# Reworking a minibinder against MazF9

The target is the endoribonuclease MazF9 from Mycobacterium tuberculosis.

Target sequence: MMRRGEIWQVDLDPARGSEANNQRPAVVVSNDRANATATRLGRGVITVVPVTSNIAKVYPFQVLLSATTTGLQVDCKAQAEQIRSIATERLLRPIGRVSAAELAQLDEALKLHLDLWS

Starting binder: QTRKEIRRAMRRVGRAFMPLAFDSDPAEFEKQYQEARKEAEELLAEAGPDSPIIKEIARNTLRSLDIIRKNR

Predicted starting complex, target first:
Amino acid sequence: MMRRGEIWQVDLDPARGSEANNQRPAVVVSNDRANATATRLGRGVITVVPVTSNIAKVYPFQVLLSATTTGLQVDCKAQAEQIRSIATERLLRPIGRVSAAELAQLDEALKLHLDLWS
Amino acid sequence: QTRKEIRRAMRRVGRAFMPLAFDSDPAEFEKQYQEARKEAEELLAEAGPDSPIIKEIARNTLRSLDIIRKNR
Repeated sequence: MMRRGEIWQVDLDPARGSEANNQRPAVVVSNDRANATATRLGRGVITVVPVTSNIAKVYPFQVLLSATTTGLQVDCKAQAEQIRSIATERLLRPIGRVSAAELAQLDEALKLHLDLWS
Repeated sequence: QTRKEIRRAMRRVGRAFMPLAFDSDPAEFEKQYQEARKEAEELLAEAGPDSPIIKEIARNTLRSLDIIRKNR
């Protein structure tokens, strides 16, 4: 079962325009009750934040992820603005998980992006 | 480190860090950048030896700030 804060390789194609695409890492951000339901039924959706190794630019709604603790091959960023609902069939394989600090920062980045930050 | 302590650290740094997501003139950007950097540095200095998550938050924020400034 995938859990919130885990990093999975996912298939994001097809995508359009500036949407995150291809097969790439993504952080699971749906709550674990929802994740458990999707797994038990063998179908359903979960919510992920795509990850990219392109860290030349970083915005406050994006979170740097360290290769040393996450299982990623290089330092990356999670892009909260690319948050996406996906079918569980798009999950290819587990990679690792974000640190508690990275998850706390991703929570705040999501709140900022979704206008829930107060 | 409790969830409450982590949340307080995030709100403290986030209050200063998140305004950098919006376009601003160079003088306002510099003010926001310096405030965010100050808060992250103070949080790092104030964190005790038993606060590794809060230290990581501060360090990751400082690293993000370095990249943000370079691209301004």

Every structure here is modeled and every binding outcome is predicted from the modeled interface, not measured.

## Design 1

R15E/A40L/G48S/I68A changes two positions with no steady target contact, along with R15, which grazes target W117, and I68, which rests on target P60. These swaps are predicted to make the starting design, our first template, a far looser binder. E15 lies against target W117, but A68 only brushes target K57. Lost bulk at 68 may contribute, as may an acid near target E108.

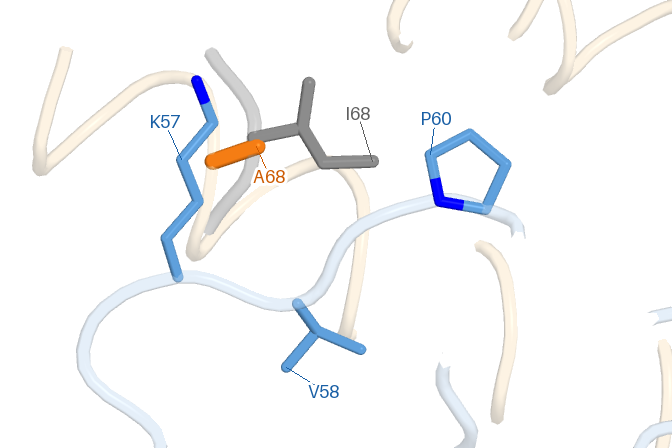
I68A near target K57, V58 and P60, with the old side chain gray, the new one orange and target residues blue. These views use one predicted model apiece and draw its polar contacts as dashes; only those that persist from model to model count as bonds in the text.

## Design 2

In R11K/F17L/I53V/I68N, the original R11 sits near target K111, F17 and I68 touch target P60, and I53 covers target A100 and A101. Given these swaps, the binder is expected to bind about as well, so the template stays. L17 and V53 keep those contacts, while K11 and N68 hydrogen-bond to the target backbone at S118 and V58. Packing lost by binder M18 and A21 may offset the gains.

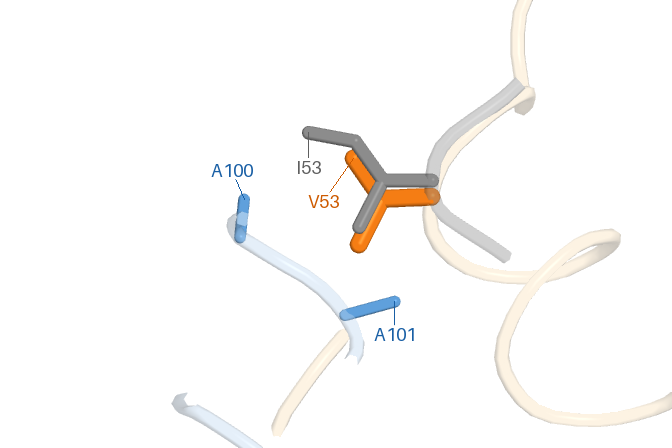
I53V beside target A100 and A101.

## Design 3

R11K alone replaces the helix 1 arginine beside the like-charged target K111. Predicted affinity is maintained, and the swap is not kept. K11 finds no steady partner and binder R7 now approaches target K111, so the repulsion probably persists.

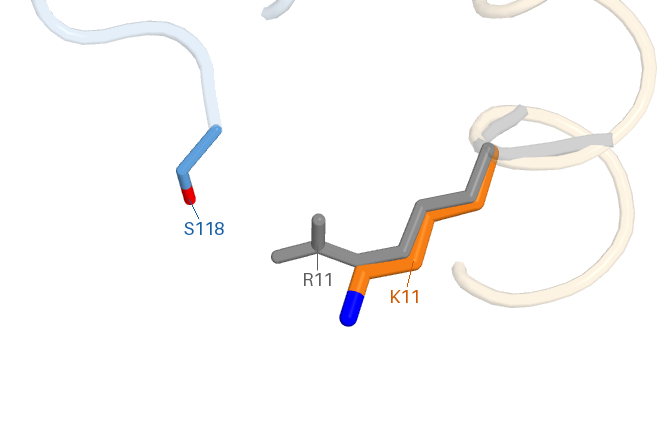
R11K with target S118.

## Design 4

M18F/A21M/R63W/S64Y enlarges M18, on target P60, E108, L112 and W117; A21, on target P60 and F61; R63, salt-bridged to target D75; and S64, grazing target V58 and L64. Owing to these swaps, the complex is predicted to weaken greatly. Y64 gains backbone hydrogen bonds, but W63 cannot form the salt bridge and binder F17 leaves target P60. Crowding or the lost charge could be responsible.

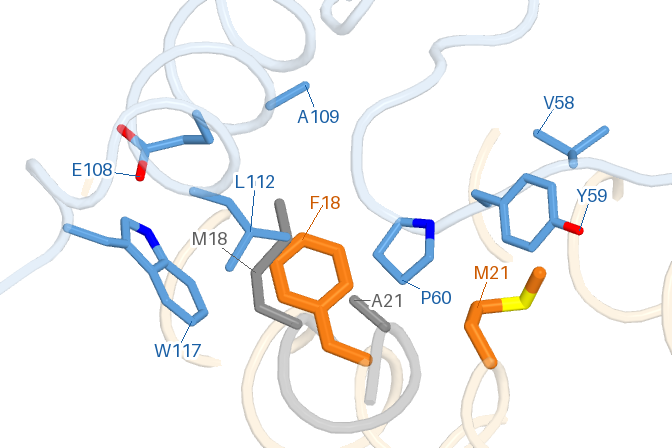
M18F/A21M around target Y59, P60, L112 and W117.

## Design 5

G14L adds a side chain where helix 1 just reaches target W117. It is predicted to make the binder looser than the template. L14 fits against target P60, E108, L112 and W117, while binder M18 loses the first two. The leucine may partly just replace existing packing, though the contacts do not clearly explain the decline.

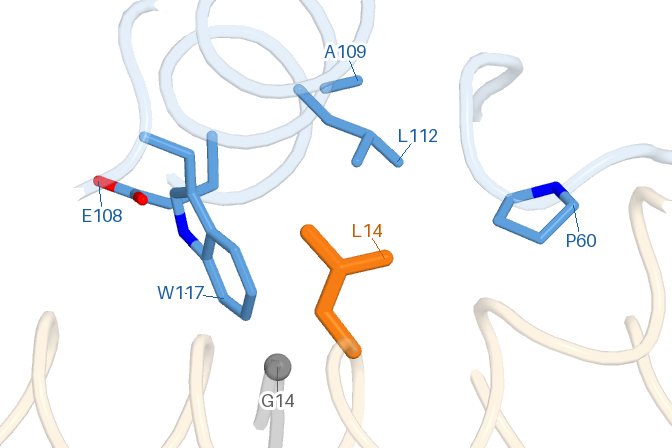
G14L among target P60, E108, L112 and W117.

## Design 6

M10Y/N60T/T61L/N71V alters M10, on target A104, Q105 and E108; N60 and T61, both hydrogen-bonded to target Q105; and N71, bonded to the target's A56 backbone. With these swaps, the binder is expected to bind far worse. The model finds no reliable placement, so there are no new contacts to interpret and no single swap to blame.

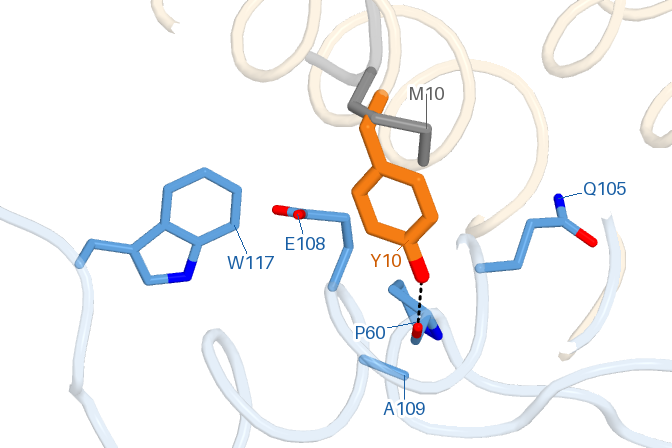
M10Y near target Q105, E108 and W117, with the old binder laid onto the new pose.

## Design 7

A21L enlarges the loop alanine lying against target P60 and F61. Predicted affinity falls sharply. L21 keeps both neighbors and reaches target L112, but binder M18 and I68 come off target P60. As A21M also belongs to a much poorer design, I suspect bulk here disturbs how the helices sit.

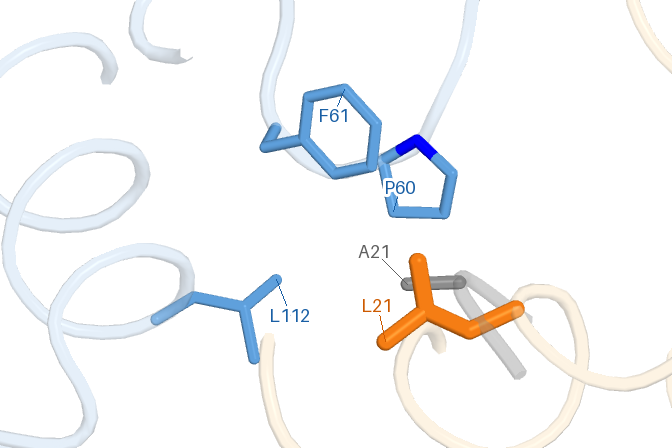
A21L beside target P60, F61 and L112.

## Design 8

G14L/R15K/I67L/I68N changes G14 and R15, both skimming target W117; I67, on target K57, V58 and L64; and I68, on target P60. The modeled complex strengthens slightly, and this becomes the template. L14 again fills the target patch between P60 and W117, K15 leans on target W117, L67 meets target I55 and L64, and N68 hydrogen-bonds to the target's V58 backbone. Binder F17 and F22 also gain target Y59. Since G14L alone is unfavorable, its value seems to depend on the accompanying swaps.

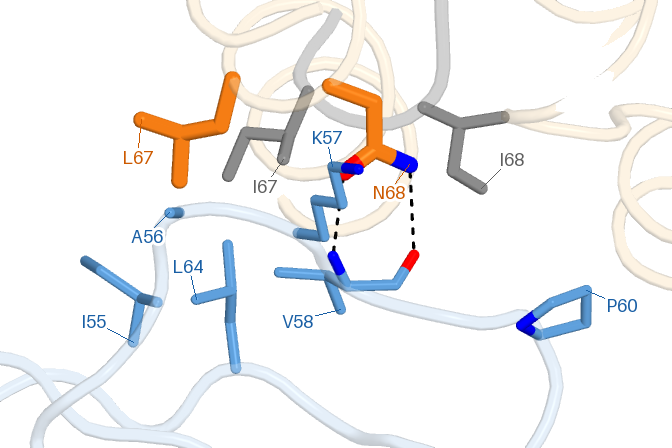
I67L/I68N near target I55, V58, P60 and L64.

## Design 9

F17L/F22L removes two rings, F17 on target Y59 and P60 and F22 on target K57 and Y59. The pair is predicted to give a looser binder than the new template. L17 retains only target P60, and L22 only target Y59, suggesting that leucines cover this loop less fully.

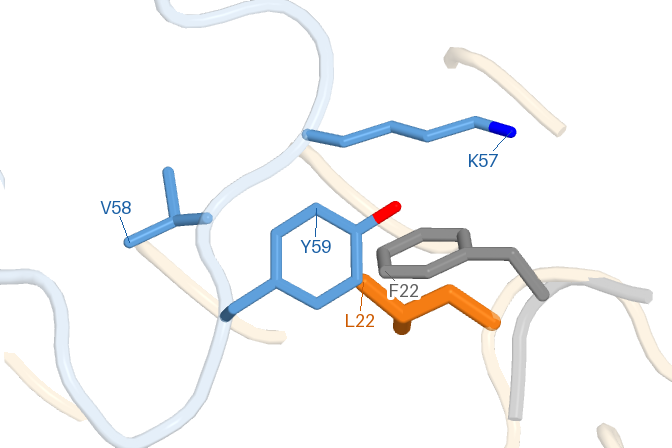
F22L beside target K57, V58 and Y59.

## Design 10

K15E/F22L/L67I/N68A changes K15, on target W117, and F22, L67 and N68, which line the target loop from I55 to Y59. So altered, the binder is expected to bind far worse. E15, L22 and I67 keep the same partners, but A68 loses the hydrogen bond to target V58. Design 1 also pairs E15 with A68, so both are suspects and cannot be separated.

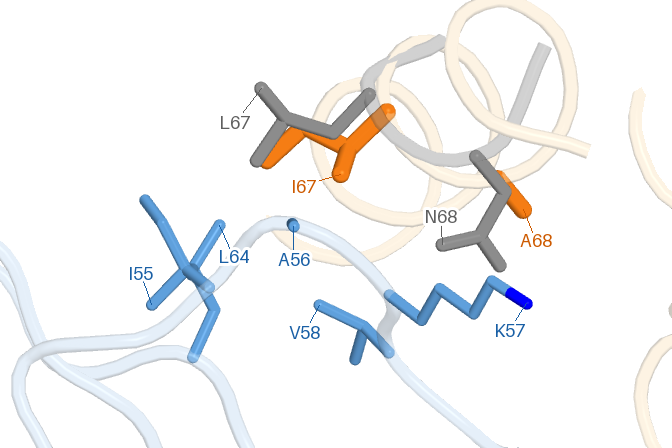
L67I/N68A near target I55, V58 and L64.

## Design 11

F17Y/N60I/T61N/N71V replaces F17, on target Y59 and P60; N60, hydrogen-bonded to target L64 and Q105; T61, grazing target Q105; and N71, bonded to target A56. Predicted affinity holds steady, and the template stays. I60 and V71 offer only packing, but Y17 hydrogen-bonds to the target's V58 backbone and N61 to target Q105, perhaps compensating.

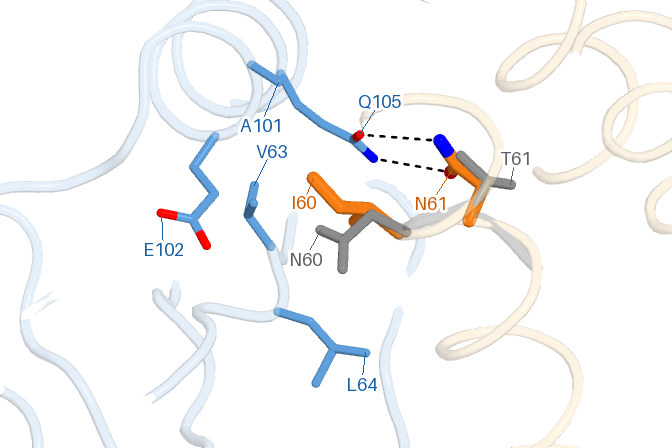
N60I/T61N among target L64, A101, E102 and Q105.

## Design 12

F17L alone takes the ring off target Y59 and P60. The complex is expected to weaken. L17 still touches target P60, but both it and binder F22 lose target Y59. With tyrosine tolerated in design 11, this template seems to prefer an aromatic at 17, although leucine shows no net cost within design 2.

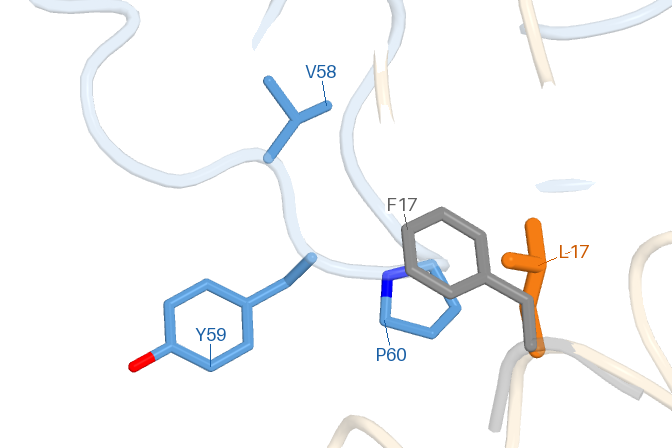
F17L beside target V58, Y59 and P60.

## Design 13

F22L/S24A changes two loop residues: F22, on target K57 and Y59, and S24, which has no steady partner. The binder is predicted to be neither tighter nor looser, and the template stays. L22 keeps target K57 and A24 remains free, suggesting the ring at 22 is dispensable.

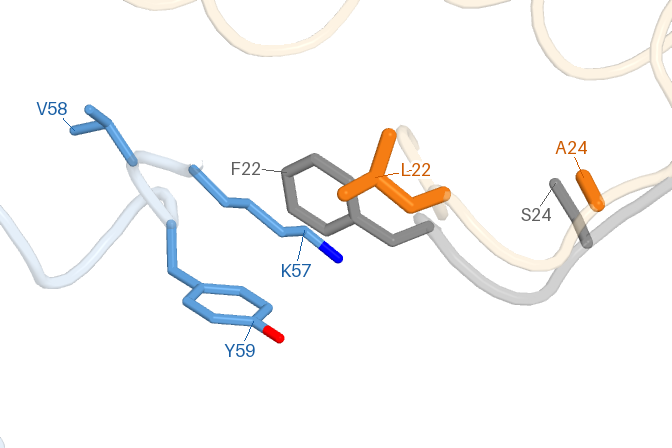
F22L/S24A with target K57, V58 and Y59.

## Design 14

M10Q puts an amide in place of the methionine lying across target Q105 and E108. Given this swap, the binder is predicted to bind better, and it becomes the template. Q10 preserves that packing and hydrogen-bonds to target Q105, as binder T61 now does too. A polar side chain of similar length apparently suits this polar stretch of target helix.

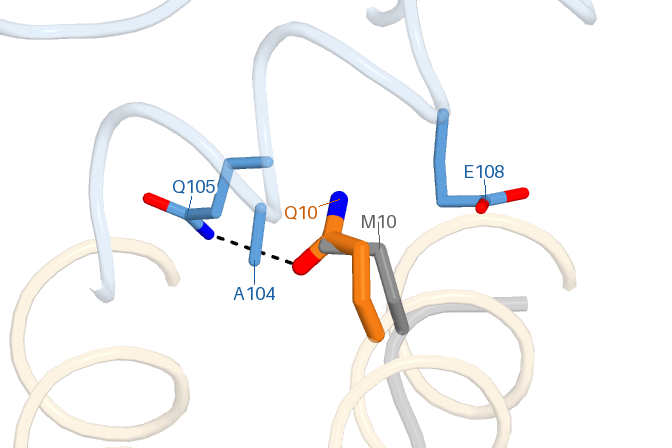
M10Q beside target A104, Q105 and E108.

## Design 15

N68F replaces the asparagine bonded to the target's V58 backbone. Computed affinity is maintained, and the template keeps N68. F68 settles against target K57 and Y59, displacing binder F22, so new packing may roughly balance what is lost.

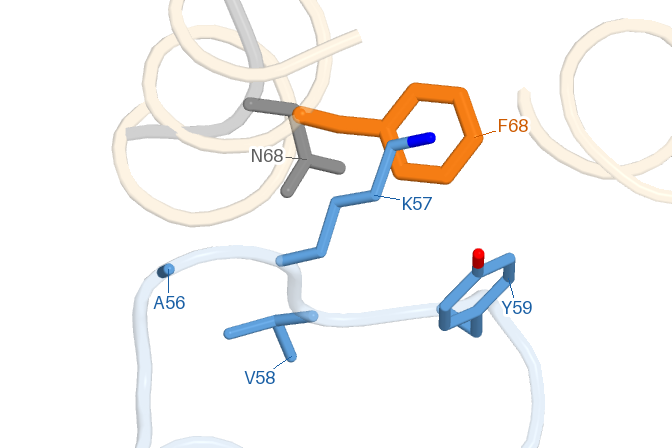
N68F along target A56, K57, V58 and Y59.

## Design 16

R11N/I57N changes R11, now salt-bridged to target E108 and touching target W117, and I57, on target A101 and Q105. Owing to these swaps, the modeled complex weakens. N11 hydrogen-bonds to target W117 but gives up the salt bridge, and binder Q10 loses its hydrogen bond. N57 keeps the same neighbors, though an amide may suit the methyl of target A101 poorly.

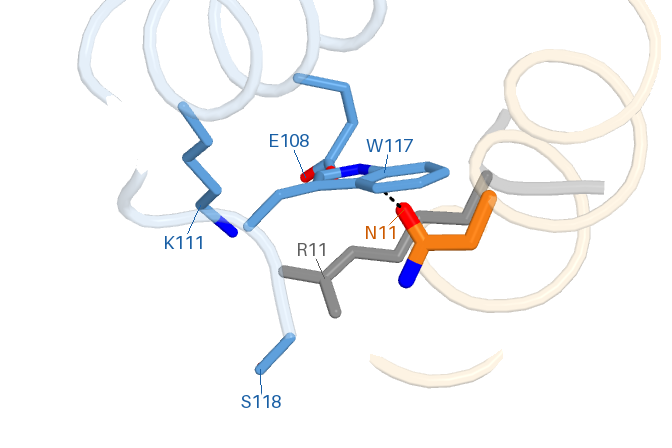
R11N near target E108, K111 and W117.

## Design 17

F22L alone replaces the ring on target K57 and Y59. It is predicted to leave the binder neither tighter nor looser, and is not kept. L22 holds both contacts, which supports F17L as the costly half of design 9.

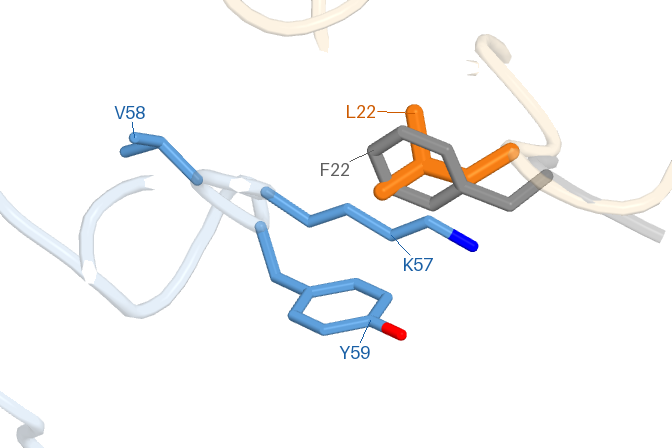
F22L against target K57, V58 and Y59.

## Design 18

L14W/F17I/M18Y/T61Y alters L14 and M18, which share target L112 and W117; F17, on target Y59 and P60; and T61, hydrogen-bonded to target Q105. With these swaps, the binder is expected to bind far worse. W14 reaches no new partners, I17 loses target Y59, Y18 loses target W117, and both Y61 and Q10 lack their bonds to target Q105. The larger rings may overfill the interface.

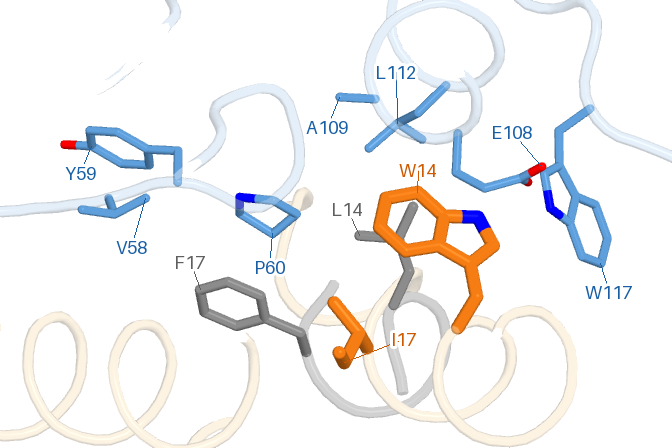
L14W/F17I among target Y59, P60, L112 and W117.

## Design 19

R11K/S64T changes R11, on target E108 and W117 but close to target K111, and S64, on target V58. Predicted affinity increases, and both swaps are kept. K11 retains the packing, without the salt bridge or the close like charge, although binder R7 now nears target K111. T64 may present its extra methyl to target V58. R11K alone is neutral in design 3, but on a different template, so neither swap can take sole credit.

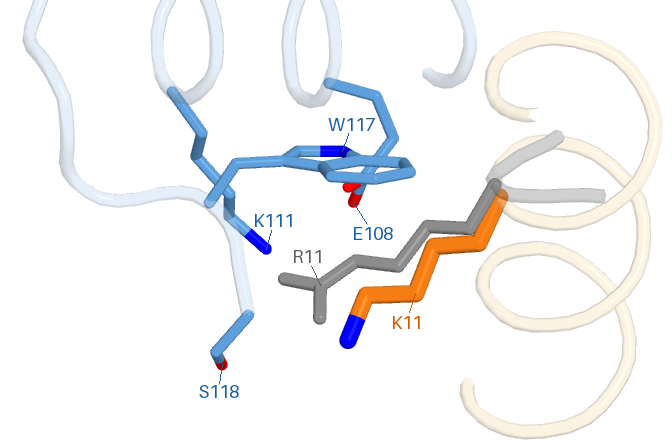
R11K near target E108, K111 and W117.

## What MazF9 wants from a binder

Design 19 is the best overall, carrying M10Q/R11K/G14L/R15K/S64T/I67L/I68N. Its interface is confidently modeled, and it is predicted to bind far better than the start.

Final binder: QTRKEIRRAQKRVLKAFMPLAFDSDPAEFEKQYQEARKEAEELLAEAGPDSPIIKEIARNTLRTLDLNRKNR

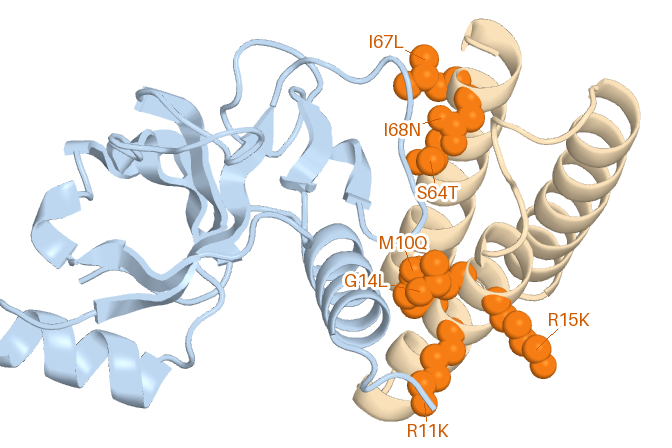
The final complex, with the target pale blue, the binder pale orange and side chains that differ from the start as orange spheres.

On binder helix 1, the predictions favor glutamine at 10 for target Q105, an aromatic at 17 for target Y59 and P60, and moderately sized hydrophobes at 14 and 18 for target L112 and W117, with L14 favored only in combination. On helix 3, they favor keeping hydrophobes at 53 and 57 over target A101, hydrogen bonding from 60 or 61 to target Q105, and R63 opposite target D75. Binder T64, L67, N68 and N71 follow the target loop from I55 to V58, the asparagines bonding to its backbone. Binder position 22 also accepts leucine, and 68 phenylalanine.

The predictions disfavor bulk at binder position 21. Less certainly, since these swaps come only in groups, they also disfavor glutamate at 15, alanine at 68, asparagine at 11 or 57, and several large aromatics added at once.